Researcher: This site mixes acidic side chains with arginines, prolines and a few aliphatic residues, so a binder must satisfy opposing charges while covering scattered nonpolar surface. It belongs to a bacterial DUF4160 domain-containing protein.

The target sequence is: MPVVYRIGGLRVVIWPNDHRPAHVHVKGAEGEAVFNLNCPDGPPELRDSYGFKVPDVNRIEAALVELVPTLCAEWRTIHGDY

The starting antibody Fv is: VH: QVQLVQSGAEVKKPGSSVKVSCKASGGEIFYRRSSWVRQAPGQGLEWMGGINPLLDRTNYAQKFQGRVTITADESTSTAYMELSSLRSEDTAVYYCARPGYDPRDGHYGMVWGQGTMVTVSS VL: QSVLTQPPSVSGAPGQRVTISCTGGNSNIGAGRRVHWYQQLPGAAPKLLIYGNSDKQSGVPDRFSGSQSGTSASLAITGLQADDEADYYCQSSANPRRNKFFGGGTQLTVL

In silico complex, binder last:
Amino acid sequence: MPVVYRIGGLRVVIWPNDHRPAHVHVKGAEGEAVFNLNCPDGPPELRDSYGFKVPDVNRIEAALVELVPTLCAEWRTIHGDY
Amino acid sequence: QVQLVQSGAEVKKPGSSVKVSCKASGGEIFYRRSSWVRQAPGQGLEWMGGINPLLDRTNYAQKFQGRVTITADESTSTAYMELSSLRSEDTAVYYCARPGYDPRDGHYGMVWGQGTMVTVSS
Amino acid sequence: QSVLTQPPSVSGAPGQRVTISCTGGNSNIGAGRRVHWYQQLPGAAPKLLIYGNSDKQSGVPDRFSGSQSGTSASLAITGLQADDEADYYCQSSANPRRNKFFGGGTQLTVL
């Protein structure tokens, strides 16, 4: 599982066999959420969520806002284009 | 597979409001977000705004901020766009569209409604 | 401002290649914001052809392709067919609200 970043206990994952548009999977004990990065500068946009409650999704989104440039660079390293 | 069916044509007077509905049927839940686009007669496409019902979050084009309200009812798979303080310049076909991602392969997709003609005249 | 400029019309003969340009600026396409392309056949709702500059929507023929360079994007159609006669729109976005905007549209005529 290609973890590219951690938000506390949550894993931020970019899968090597995935497709554009650039996105991340955020995985935790209670669930998973998928966010479009909207490279190069966001804002990140919730694509889907399973198991997380809305307040937790909002906190994850807020944490991702600051990470978008870093995660877009990671996406480009893995996939070449966003 | 997924169809978006919009409410019927409307004729409105200046100063009034219109509310257009857009019901999804026959499809998978991955087309949950709704986008609204209008097209005046003989003119191009104009983005009005959208909603992500997973977060009850809206985003509106600056031009329509304050006049447009977009809502969704998840229990009926229906999105709504209400435009207030209508003027003759608001005469247009109003489209809903649902962007989404196929959960089987992650590819981006989009489904469009048939359009709703709104005519604003005195 | 961040207006996307398309030629009002282009034309081509059956079997030929045409391109449709979409010129933006440094705040949208030039900043790395992606471009989507839509086809609107006469009397129909628009249909997504290309997303993310170059990725084809499922079911779109290989003769349609998209590209981006600098502040511009381009839609190319090879092997032009009569059924390609339509209006074509590009779309991109800009901050701070991630506002979306369409180009003015290009009417493609197949002679």

Modeller: All structures and binding effects here are computed, with no experimental measurement behind them. HC and LC mark the antibody's heavy and light chains; residues without a prefix are the target's. Numbering is sequential along each chain.

Researcher: What does HC Y31N do, in CDR-H1?

Modeller: Predicted binding is greatly reduced, and the variant has no reliable pose. The tyrosine makes no lasting target contact, so contacts don't explain this.

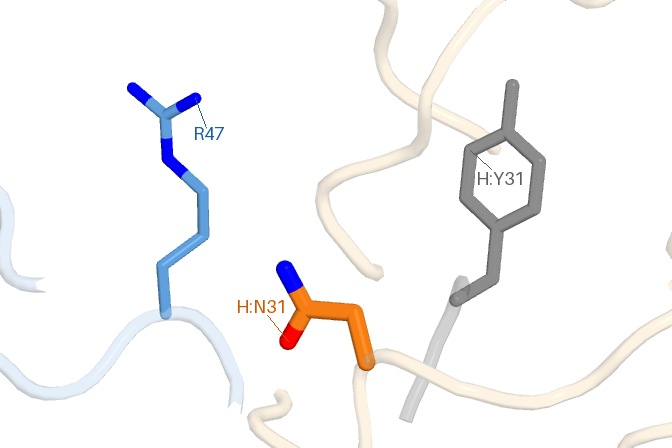
HC Y31N near Arg47, overlaid on the parent's pose, with the old side chain gray, the new one orange and the target blue. These views use one predicted model apiece and draw its polar contacts as dashes; only those that persist from model to model count as bonds in the text.

Researcher: And HC Y101T, in CDR-H3?

Modeller: The predicted effect is strongly negative. The tyrosine lies against Pro21, Asn36 and Arg47 and hydrogen-bonds to Asn36. Threonine keeps a hydroxyl but probably cannot span that surface.

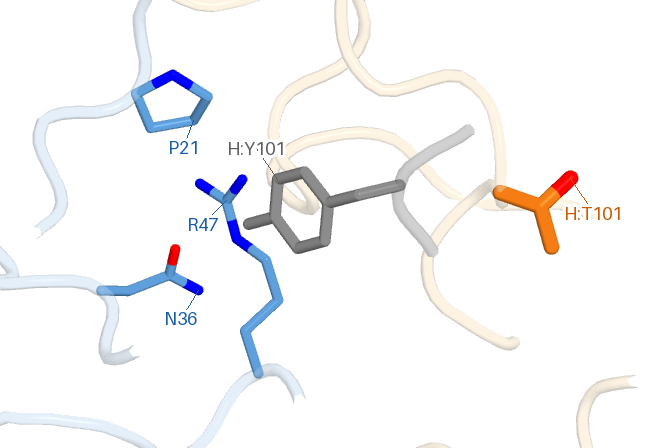
HC Y101T on the parent's pose, with Pro21, Asn36 and Arg47.

Researcher: What about the framework mutation LC Y51R?

Modeller: It sharply reduces predicted binding. The ring rests on Pro21, whereas arginine yields no dependable complex. A positive charge may be unwelcome near Arg20.

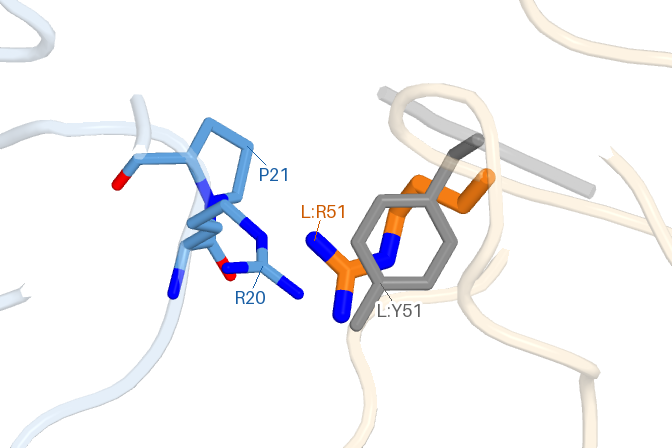
LC Y51R on the parent's pose, with Arg20 and Pro21.

Researcher: How does LC R33K fare, in CDR-L1?

Modeller: Its predicted effect is large and negative. Arginine forms a salt bridge with Asp41. Lysine keeps the charge yet leaves the pose uncertain, suggesting that arginine's reach or hydrogen-bonding geometry matters.

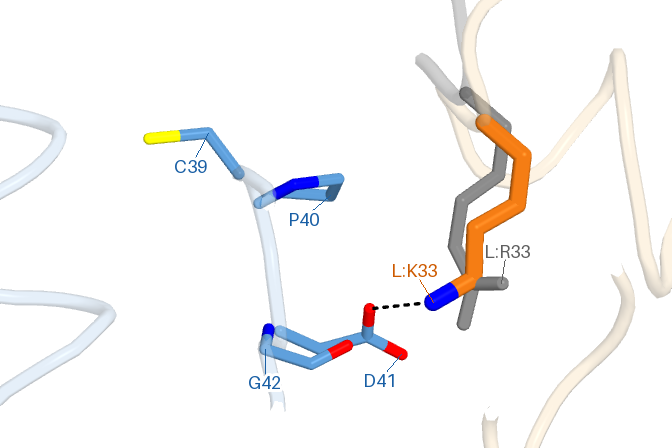
LC R33K beside Cys39, Pro40, Asp41 and Gly42.

Researcher: Suppose HC Y101W is paired with LC R34W, in CDR-L1?

Modeller: Predicted binding is much reduced, with no trustworthy pose. Besides replacing the tyrosine that bonds to Asn36, this removes an arginine that pairs with Asp81, leans on Tyr82 and bonds to its backbone. Tryptophan may suit neither position, but the effects can't be separated.

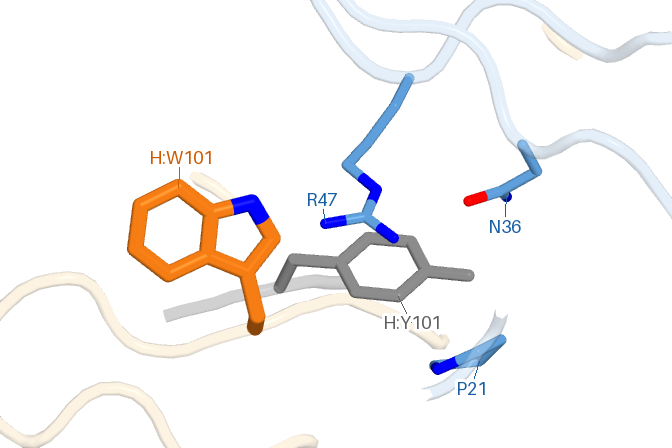
HC Y101W on the parent's pose, with Pro21, Asn36 and Arg47.

Researcher: What of HC D56G in CDR-H2 with LC R97S in CDR-L3?

Modeller: Predicted binding is improved, and this variant becomes the parent, the design that further mutations build on. Neither position holds a target contact before or after. Elsewhere, LC Arg98 gains a salt bridge with Glu61 and HC Arg33 settles against Glu45, while HC Arg57 loses its hydrogen bond to Asn58. The benefit seems indirect and can't be assigned to either mutation.

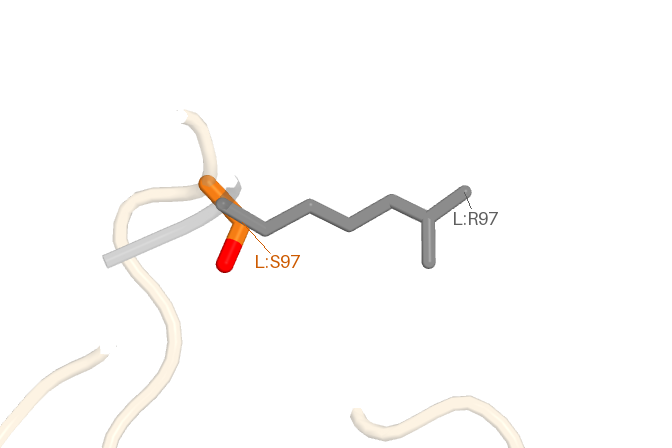
LC R97S, with no target residue near enough to draw.

Researcher: And HC N52Y, in CDR-H2, together with LC R33M and LC Y51I?

Modeller: The predicted effect is strongly negative. In the parent, HC Asn52 bonds to the Leu46 backbone, LC Arg33 engages Asp41 and the Gly42 backbone, and LC Tyr51 covers Pro21. Lost polar bonds plausibly contribute, but there is no convincing pose to inspect.

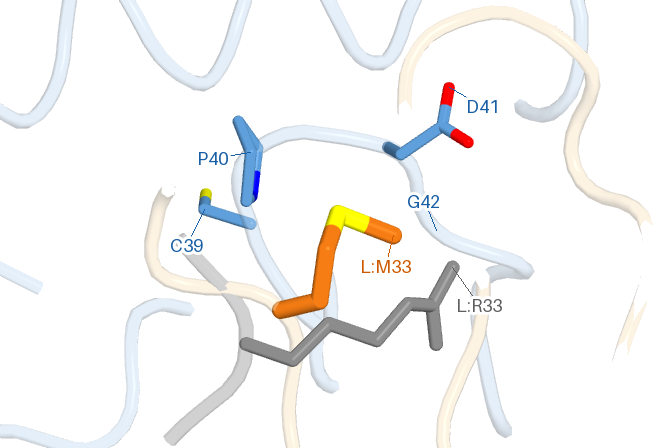
LC R33M beside Cys39, Pro40, Asp41 and Gly42.

Researcher: What happens with LC A31N, in CDR-L1?

Modeller: Predicted binding is essentially unchanged, so the parent stays. Alanine grazes Pro40, and asparagine merely brushes Pro40 and Asp41 without adding a bond.

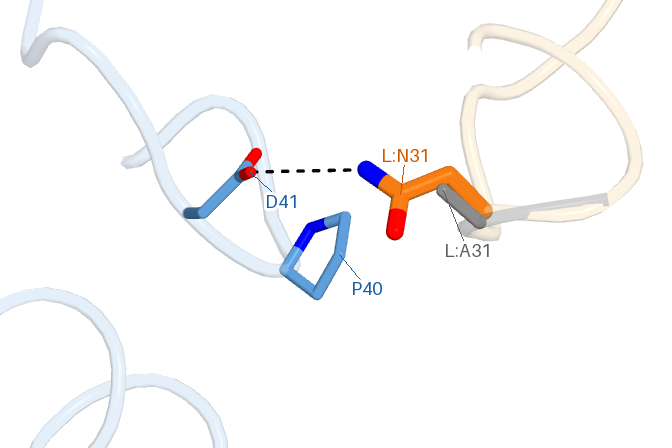
LC A31N near Pro40 and Asp41.

Researcher: How about LC P96G, in CDR-L3?

Modeller: The predicted effect is positive, and the mutation is kept. Proline only skims Pro43, while glycine makes a backbone-to-backbone hydrogen bond with Gly42, probably helped by its flexibility or free amide hydrogen. LC Asn95 now nestles against Pro40 and Asp41, and LC Arg33 trades its Asp41 salt bridge for a bond to the Asn38 backbone.

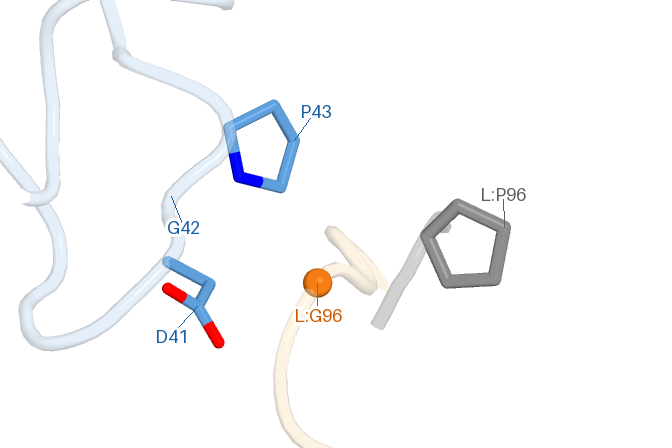
LC P96G beside Asp41, Gly42 and Pro43.

Researcher: What does HC R57L do, in CDR-H2?

Modeller: It greatly reduces predicted binding and leaves the pose unresolved. Arginine pairs with Glu61 on a target helix, and leucine's inability to answer that charge is the likely cost.

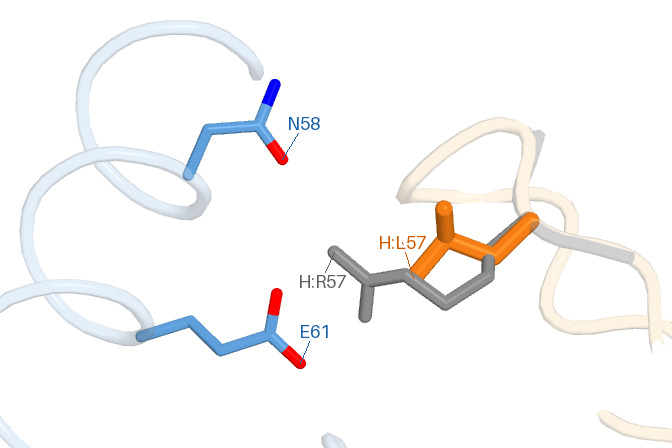
HC R57L near Asn58 and Glu61.

Researcher: And HC R32W, in CDR-H1?

Modeller: Here too the predicted effect is strongly negative. In the current parent this arginine forms a salt bridge with Asp48. Tryptophan gives no reliable complex, perhaps through lost charge, added bulk or both.

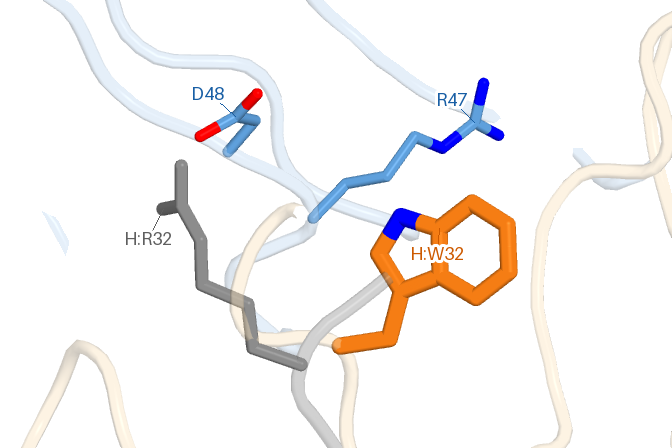
HC R32W on the parent's pose, with Arg47 and Asp48.

Researcher: What follows from HC F30V, HC G106D and LC G32A, across CDR-H1, CDR-H3 and CDR-L1?

Modeller: Predicted binding is severely reduced. HC Phe30 and HC Gly106 lightly touch Asp48 and His19, respectively, while the LC Gly32 backbone bonds to Tyr82. Either glycine position may lack room for a side chain, but the uncertain pose singles out no culprit.

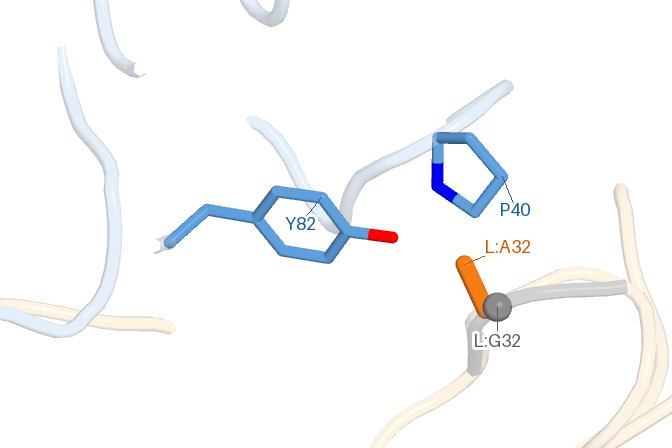
LC G32A on the parent's pose, with Pro40 and Tyr82.

Researcher: How does HC D105P fare, in CDR-H3?

Modeller: The predicted effect is negative. Both residues only graze His19, but HC Tyr101 loses its hydrogen bond to Asn36. Proline may constrain the loop enough to shift that tyrosine.

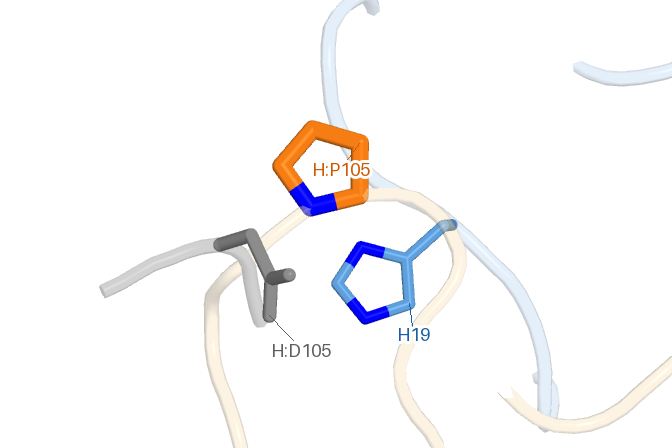
HC D105P near His19, with the parent laid onto the variant's pose.

Researcher: What about HC L54Q, in CDR-H2, with LC Y51D?

Modeller: Predicted binding is reduced. Glutamine retains leucine's contact with Leu46 and adds hydrogen bonds to Asp48 and the Ser49 backbone, while aspartate loses the tyrosine's now faint contacts with Arg20 and Pro21. The new bonds may not repay the cost of burying polar groups, or the ring may be missed.

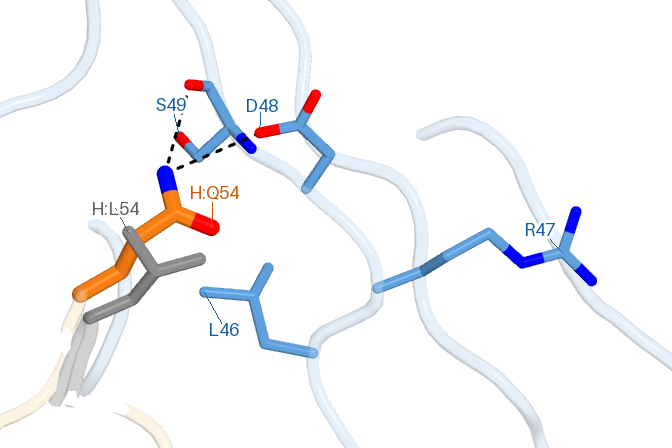
HC L54Q beside Leu46, Arg47, Asp48 and Ser49.

Researcher: And HC R33A in CDR-H1, with LC S54D and LC D55I in CDR-L2?

Modeller: Together they improve predicted binding, and all are kept. Alanine gives up the Glu45 salt bridge. LC Asp54, replacing a serine with no lasting contact, takes over the Arg20 salt bridge from LC Asp55. LC Ile55 lies against Arg20, and the LC Gly52 backbone bonds to it too.

That fuller grip may outweigh the drawbacks: HC Tyr108 leaves Pro21, and like charges sit close, LC Asp54 to Asp81 and LC Arg34 to Arg20. No single mutation can take the credit.

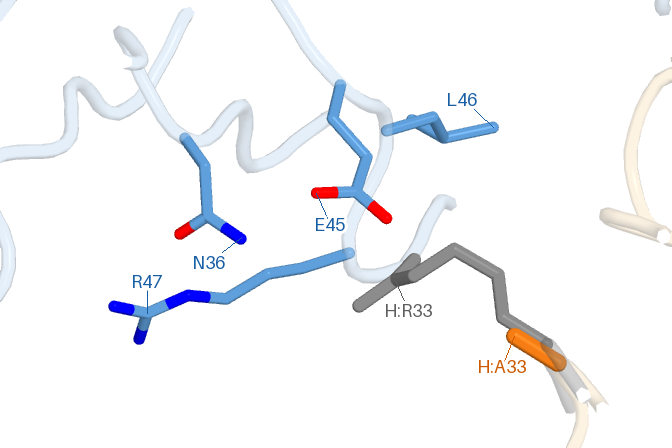
HC R33A near Asn36, Glu45, Leu46 and Arg47.

Researcher: Which design is best overall?

Modeller: That last variant, carrying HC R33A and D56G with LC S54D, D55I, P96G and R97S. Its predicted binding is greatly improved over the start, and its interface is modelled with confidence.

Its sequence is: VH: QVQLVQSGAEVKKPGSSVKVSCKASGGEIFYRASSWVRQAPGQGLEWMGGINPLLGRTNYAQKFQGRVTITADESTSTAYMELSSLRSEDTAVYYCARPGYDPRDGHYGMVWGQGTMVTVSS VL: QSVLTQPPSVSGAPGQRVTISCTGGNSNIGAGRRVHWYQQLPGAAPKLLIYGNDIKQSGVPDRFSGSQSGTSASLAITGLQADDEADYYCQSSANGSRNKFFGGGTQLTVL

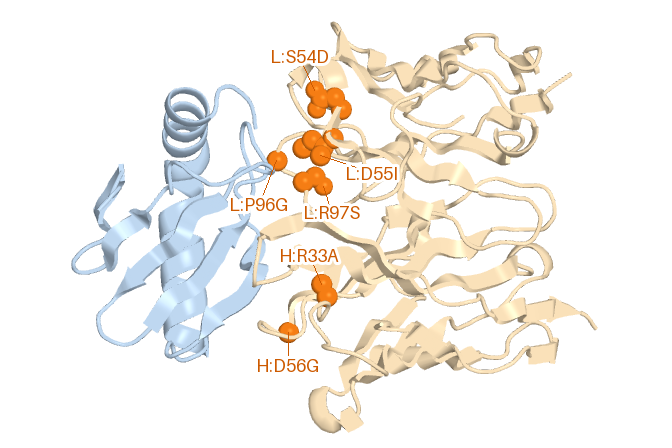
The final complex, with the target pale blue, the binder pale orange and side chains that differ from the start as orange spheres.

Researcher: So what does this target want from a binder?

Modeller: The predictions favor HC Tyr101 across Pro21, Asn36 and Arg47, with HC Arg32 and HC Arg57 as partners for Asp48 and Glu61. Along the loop from Asn38 to Gly42, they favor backbone hydrogen bonds from LC Arg33 and a flexible LC Gly96. Evidence from combined mutations supports acidic and nonpolar side chains around Arg20, HC Asn52 and HC Leu54 at Leu46, and LC Arg34 at Asp81 and Tyr82.

They disfavor nonpolar replacements for HC Arg32 or HC Arg57, lysine for LC Arg33, proline for HC Asp105, and the tested swaps of HC Tyr31, HC Tyr101 and LC Tyr51. Not every salt bridge needs keeping, as Glu45 and Asp41 show, and extra hydrogen bonds alone don't ensure better predicted binding.